# Editing a minibinder against the protease Prp

The target is the ribosomal-processing cysteine protease Prp from Methanobrevibacter sp.

Target sequence: MIKVKGNYINAMGKTKKDYFIFTDVEVTGHATHLNYNLNKLVCAGVSACCVGIRRLIDEGQFNIVIEKGYFHCWTERKHNLKQSLDRDSVHALNTLICQLYEIYTMYPSAFASFDLIDIKENIEDERKRNDEQQWGGHHTRPKRRNIQQMGVCSIIKE

Starting binder: SSSSSSSSFSSFFSFSSLSDEELAKFAIKIGELDPDEAYEEVYRQYAKVNGGKLELDLDKKESKDALANFFIAFVAAVIRILRKPKS

Predicted structure:
Amino acid sequence: MIKVKGNYINAMGKTKKDYFIFTDVEVTGHATHLNYNLNKLVCAGVSACCVGIRRLIDEGQFNIVIEKGYFHCWTERKHNLKQSLDRDSVHALNTLICQLYEIYTMYPSAFASFDLIDIKENIEDERKRNDEQQWGGHHTRPKRRNIQQMGVCSIIKE
Amino acid sequence: SSSSSSSSFSSFFSFSSLSDEELAKFAIKIGELDPDEAYEEVYRQYAKVNGGKLELDLDKKESKDALANFFIAFVAAVIRILRKPKS
């Protein structure tokens, strides 16, 4: 069965729009629980999704390994991801997750798992919020809102 | 000769010009190749649909975007076939 795992952060922009950055995407295994031809076609679709983004990934920032039945793309960067990561690479990984999810919703029995994991780097956000409360005592922080729809946002918010 | 030029516009939707059976066979063939061979085979199909003459300047963003878009179109066509009821 196919396993999909994606580790991500939600980088909030100035426009209050969600901005999902996948730092580690792994796709392994093969479809085995459908009929013979359909298993092959599902595997072909999953493989095409992974191969299709290979040339879009900045290999200066990301490691990428692609073999039959195995895809892994990850970055070892830990900090300042919103500002420092190559935008084409971020978009490519988001596209990959959306395409794999479409296949997953059509043939969920072909997949063992589809896990999207929020890997928060948010201790600075907690301290920042506390400092503002302490300093102001009565303010003034602008309301934050905006749940983004479509693509990765829809998948993550399920 | 002018038909060939019109076929270039049809090739913008190239994977929709294959029957569902032909596209399924092509996708399965691609899925059985090594990743680099798979990429080259899809690229060859793109070149074939554009009259067998495909000269992309890889230093240009437009060429990179066109190739990426063509591969995305291939993936979309495979997903479309996966949506159809199987008999």

All structures here are computer models, and every effect on binding is a prediction drawn from them rather than a measurement.

## Helix 4 and its neighbors

The first mutant combines Ala24Leu, Tyr39Phe and Val75Glu, and when it comes to predicted binding, things get much worse. No reliable pose emerges. The binder's Val75 normally rests on target Ala48, Cys49 and Gln99, and burying a charge in that largely nonpolar spot is probably costly. The other edits may contribute, and the starting design remains the running best.

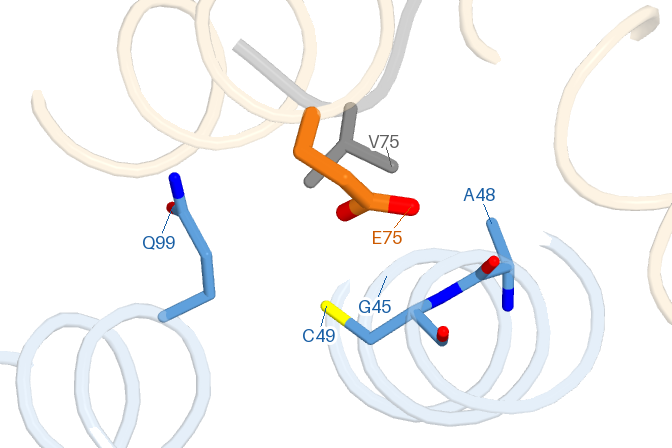
Val75Glu near target Ala48, Cys49 and Gln99, with the old side chain gray, the new one orange and target residues blue. Only one of the repeated predictions is pictured each time, with dashes for its possible hydrogen bonds; the text goes by what most predictions agree on, which may be fewer bonds.

The pair Val75Ala and Ala76Gln is a predicted gain for binding. The binder's Ala75 keeps target Ala48 and Cys49 but lets go of Gln99, while Gln76 just reaches target Gln99 and Glu102. Binder Val78 also settles against target Gly45, so the smaller side chain may let helix 4 sit closer. Both edits carry forward.

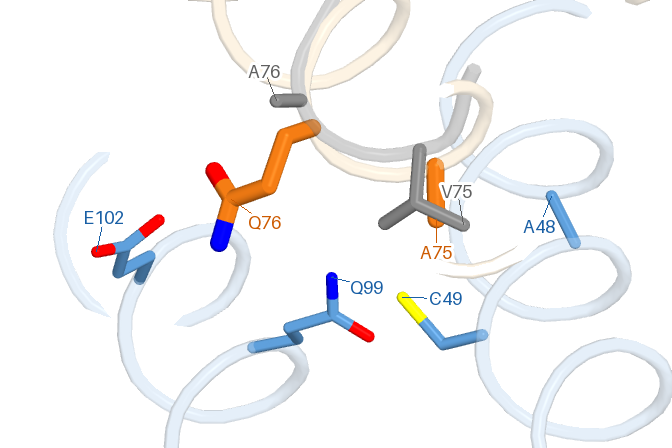
Val75Ala and Ala76Gln beside target Ala48, Cys49, Gln99 and Glu102.

Versus the running best, the mutant with Pro35Leu, Lys64Ala and Leu82Arg is predicted to bind far worse, and its placement is uncertain. The binder's Leu82 ordinarily nestles among target Leu41, Val42, Ile103, Met106 and Tyr107. Such a greasy pocket offers arginine's charge little, making that edit the likeliest culprit.

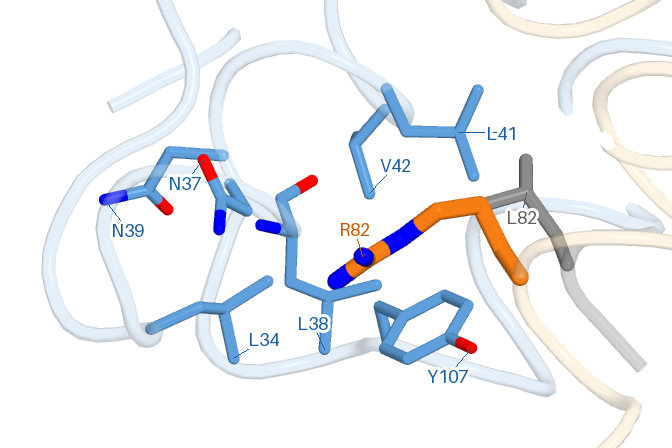
Leu82Arg, overlaid on the earlier design's pose, near target Leu41, Val42 and Tyr107.

With Ala27Ser, Phe71Leu and Phe74His, modeled binding weakens. The binder's Phe71 spans target Ala48, Val51 and Gly52, whereas leucine reaches only Gly52. His74 merely grazes target Ala48, where phenylalanine lay snugly, and Ser27 stays peripheral. Alanine and glycine leave a shallow surface on the target's helix, which broad, nonpolar rings seem to cover best.

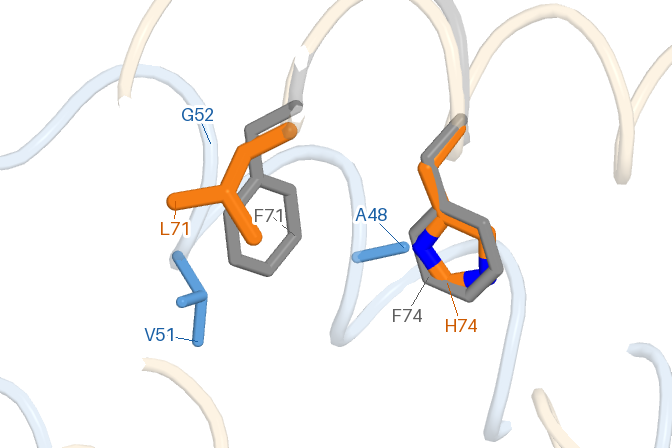
Phe71Leu and Phe74His facing target Ala48, Val51 and Gly52.

## Around target Ile66, Asp88 and Gly45

Now, when it comes to Asp34Tyr, Pro35Val and Lys61Asn, predicted binding gets much worse. The binder's Tyr34 gains a hold on target Lys68, but Val35 only skims target Ile66 and Glu67, which proline sat against. Asn61 also gives up lysine's salt bridge to target Asp88. The new aromatic contact apparently cannot offset these losses.

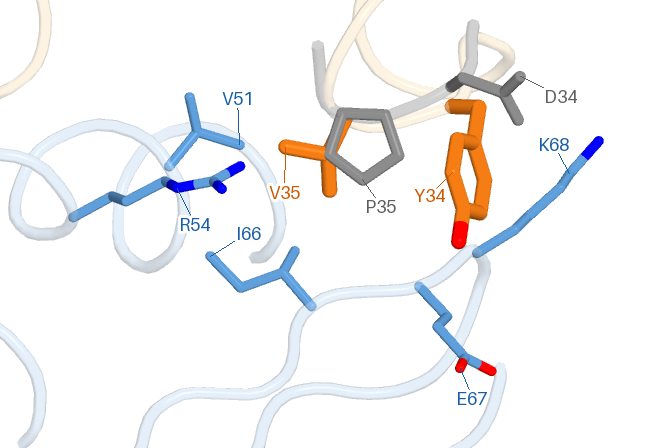
Pro35Val and Asp34Tyr near target Ile66, Glu67 and Lys68.

The combination of Asp65Leu, Phe71Ser and Val78Phe is a large predicted loss for binding. Leu65 removes a binder negative charge from beside target Asp88, and Phe78 extends from target Gly45 to Leu41 and Ala44. However, Ser71 keeps only target Gly52, and binder Ile28 comes off target Lys40. Losing the ring at 71 probably hurts, and extra bulk at 78 may shift the neighboring helix.

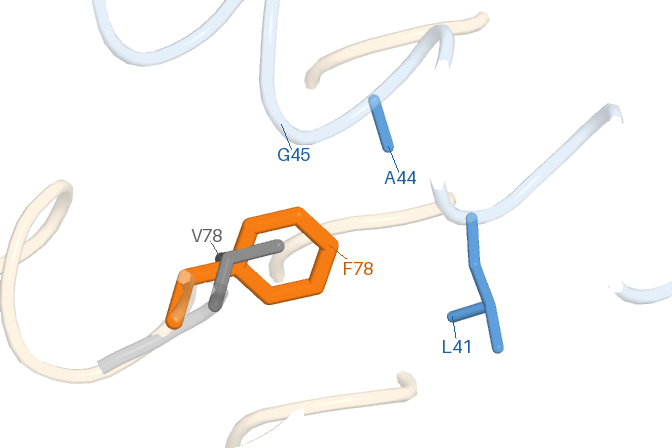
Val78Phe against target Leu41, Ala44 and Gly45.

Versus the running best, Ala24Val, Glu32Gln and Val78Tyr together are expected to bind far worse. The model finds no convincing arrangement, so the new contacts are unknown. Binder Ala24 lies near target Leu41, and Val78 directly on target Gly45, so enlarging either could crowd the interface. Gln32 also removes a negative charge near target Lys68.

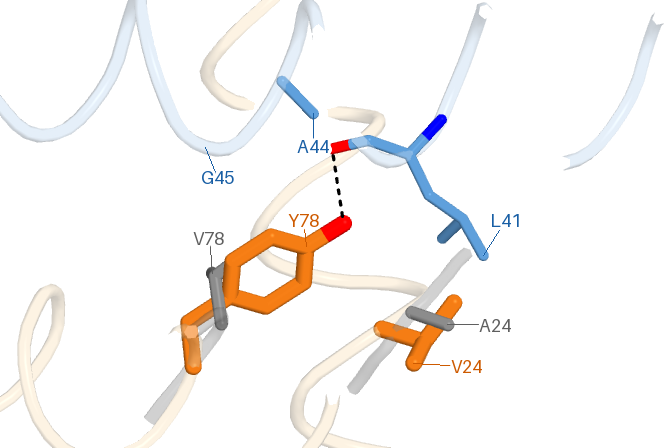
Val78Tyr and Ala24Val near target Leu41, Ala44 and Gly45.

With Pro35Ala, Asp65Lys and Ala68Ser, predicted binding improves. The binder's Lys65 turns a repulsion with target Asp88 into a salt bridge, taking over from binder Lys61, and leans on target Leu56. Ser68 keeps alanine's contact with Leu56 while its hydroxyl adds hydrogen bonding to the target backbone around Gly52, Arg55 and Leu56. Ala35 moves onto target Val51 and Arg54. The charge match and added hydrogen bonding plausibly share the credit, and all three edits carry forward.

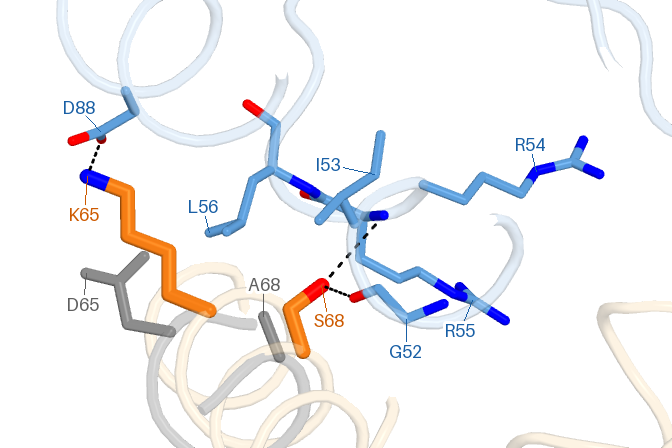
Ala68Ser and Asp65Lys beside target Gly52, Arg55, Leu56 and Asp88.

## The Tyr107 pocket and the target's central helix

When it comes to Asn69Leu, Phe71Leu and Leu82Ile, computed binding gets much worse. The binder's Leu71 again reaches only target Gly52, while position 69 remains marginal. Ile82 loses target Val42 and the backbone hydrogen bond to target Tyr107. Isoleucine is as greasy as leucine but branches closer to the backbone, which may fit this pocket less well.

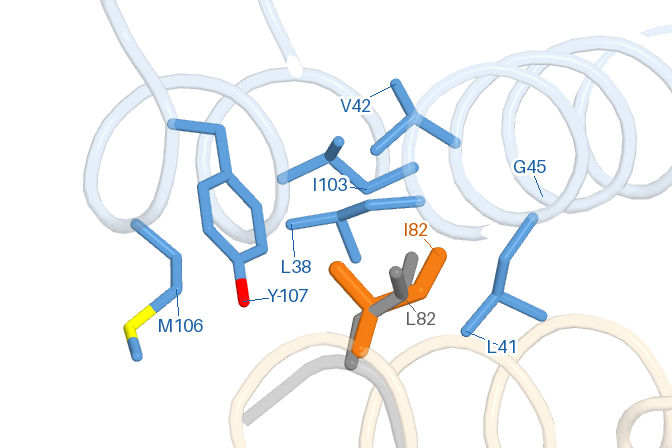
Leu82Ile among target Leu41, Val42, Ile103 and Tyr107.

The pair Tyr39Phe and Lys65His is roughly binding-neutral in the model. Without its hydroxyl, the binder's Phe39 stops hydrogen bonding to the backbone of target Val51 and Gly52, though it still lies on target Arg55. His65 keeps target Leu56 and trades the Asp88 salt bridge for a hydrogen bond. Both positions appear to have some latitude, and Tyr39Phe now looks an unlikely cause of the first mutant's drop. Neither edit is kept.

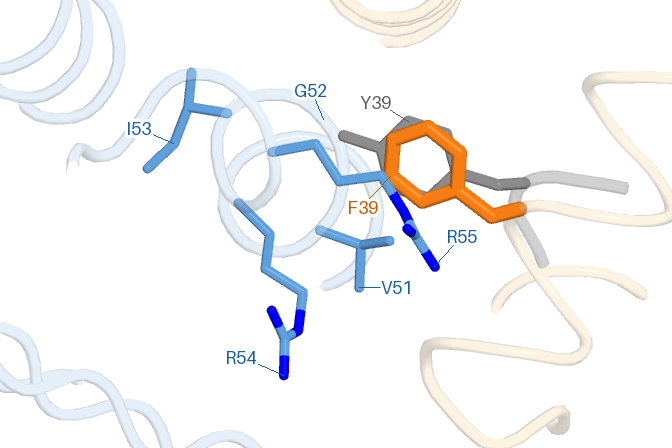
Tyr39Phe alongside target Val51, Gly52 and Arg55.

Versus the running best, the mutant with Phe13Lys, Ile30Leu and Gly31Ala is predicted to bind better. Binder positions 13 and 30 have no lasting target contact before or after. Gly31 only brushed target Ser47, but alanine's methyl group rests on target Ala44, and binder Glu32 gains a salt bridge to target Lys68. Alanine also favors helices more than glycine does, which may steady helix 2. Some contacts elsewhere slip, so the explanation is incomplete. All three edits carry forward.

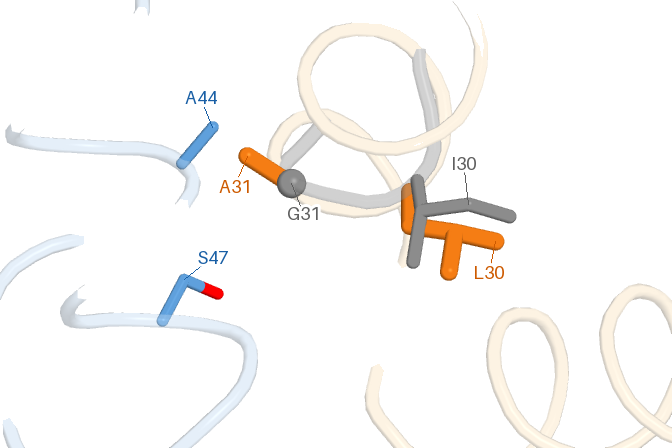
Gly31Ala and Ile30Leu near target Ala44 and Ser47.

## Along target Gln99 and Glu102

With Asn69Thr and Ile79Leu, expected binding weakens. The binder's Thr69 loses a faint contact with target Leu56, while Leu79 meets the same target residues as isoleucine: Gln99, Glu102 and Ile103. Nearby, though, binder Gln76 loses its hydrogen bonds to Gln99 and Glu102, and binder Ile72 its backbone bond to Gln99. The changed shape at 79 may disturb this polar network.

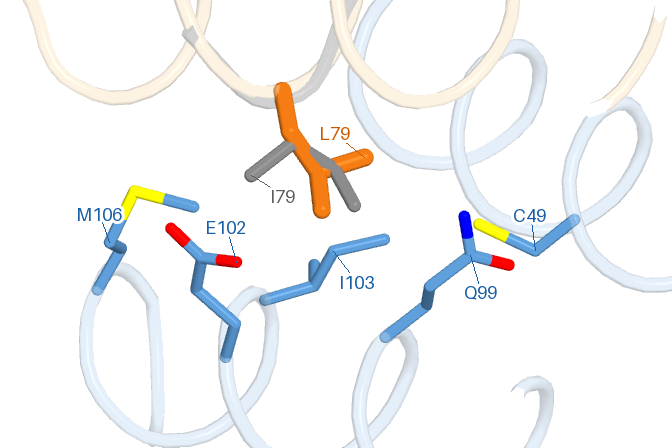
Ile79Leu against target Gln99, Glu102 and Ile103.

Now, when it comes to Ile28Leu, Ile72Leu and Ala75Arg, predicted binding gets much worse. The binder's Leu28 adds target Leu41, and Arg75 hydrogen bonds to target Gln99 and the Cys49 backbone. Yet Leu72 leaves target Gly52 and Ile53, and binder Lys65 loses both target Leu56 and Asp88. A long side chain at 75 may wedge helix 4 away, costing more than its new bonds repay.

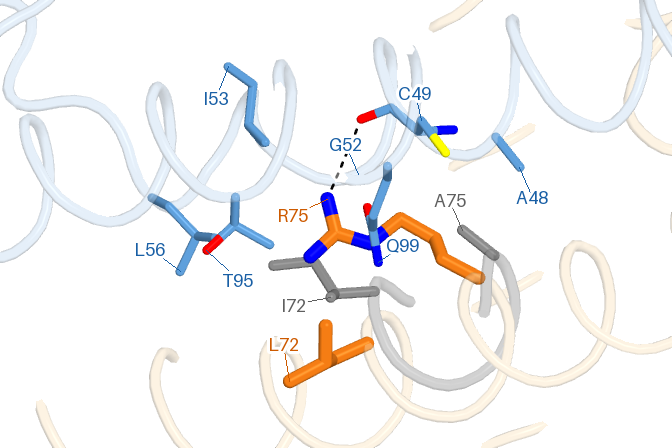
Ala75Arg and Ile72Leu near target Cys49, Gly52, Ile53 and Gln99.

## Around target Val51 and Arg55

Ala27Glu with Ser68Asn is a large predicted loss for binding, and the complex has no dependable pose. The binder's Ser68 fits closely against target Arg55 and Leu56 while bonding to the Gly52 backbone. That space accepts alanine or serine but may be too tight for asparagine. Glu27 could also be at fault, putting a charge near target Ala44.

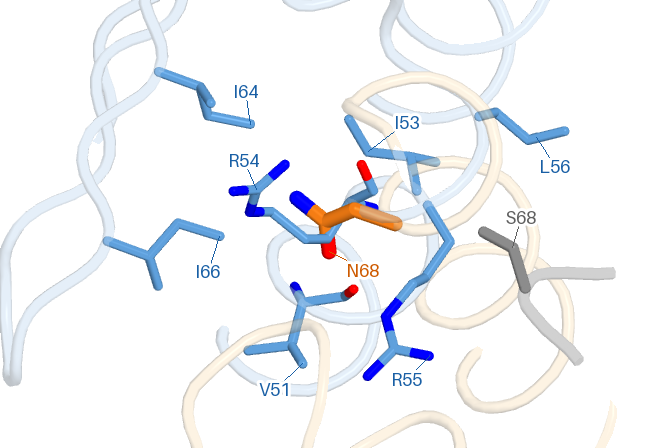
Ser68Asn, overlaid on the earlier design's pose, near target Arg55 and Leu56.

Versus the running best, Ala38Leu, Tyr39Gln and Arg83Trp together are predicted to bind far worse, again without a trustworthy pose. Gln39 removes the binder ring that covers target Val51, Gly52, Arg54 and Arg55. Trp83 cannot form arginine's salt bridge to target Glu102, and Leu38 adds bulk near target Val51. Any of these could explain the drop.

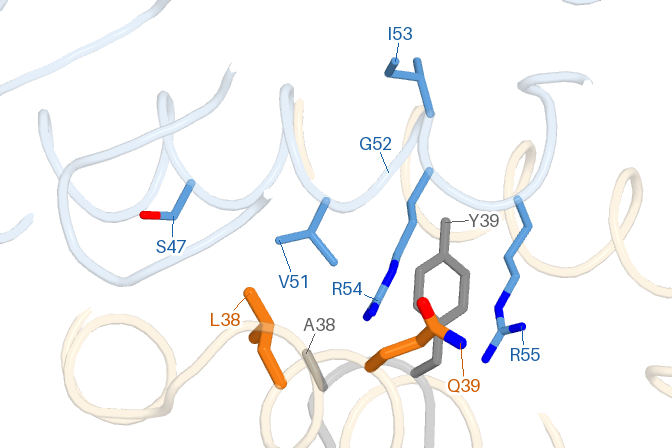
Tyr39Gln and Ala38Leu near target Val51, Gly52, Arg54 and Arg55.

## What Prp wants from a binder

The best design overall carries Phe13Lys, Ile30Leu, Gly31Ala, Pro35Ala, Asp65Lys, Ala68Ser, Val75Ala and Ala76Gln. It is predicted to bind far better than the start, with a confidently modeled interface.

Final binder: SSSSSSSSFSSFKSFSSLSDEELAKFAIKLAELDADEAYEEVYRQYAKVNGGKLELDLDKKESKKALSNFFIAFAQAVIRILRKPKS

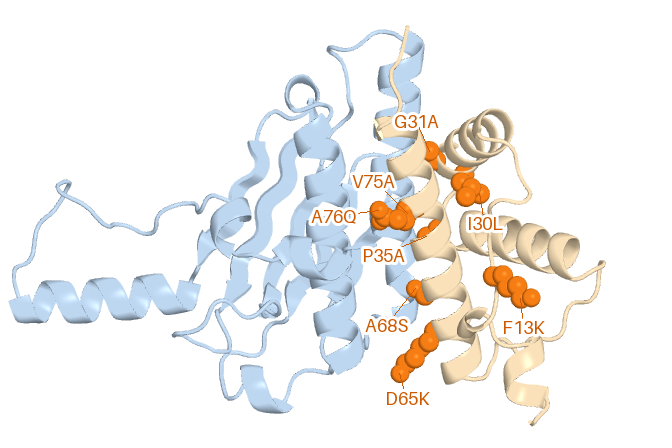
The final complex, with the target pale blue, the binder pale orange and side chains that differ from the start as orange spheres.

Because every mutant combines edits, preferences at single positions are inferences. The predictions favor a nonpolar core on the binder's helix 4: Phe71 and Phe74 over target Ala48, Ile72 on target Gly52 and Ile53, Ile79 against target Ile103, and Leu82 in the pocket by target Tyr107. An aromatic ring at binder position 39 suits target Arg55.

Where the chains come close, the predictions favor small binder residues: alanine at 31, 35 and 75, and serine at 68 to bond with the target backbone. Around the rim they favor complementary polar partners, with binder Glu32 meeting target Lys68, Lys65 meeting Asp88, Gln76 meeting Gln99 and Glu102, and Arg83 meeting Glu102.

The modeled outcomes argue against charges at binder positions 75 and 82, added bulk at 24, 27, 68 and 78, and losing the ring at 71. Even exchanging leucine and isoleucine at 72, 79 or 82 accompanies weaker predicted binding, so side-chain shape seems to matter here along with greasiness.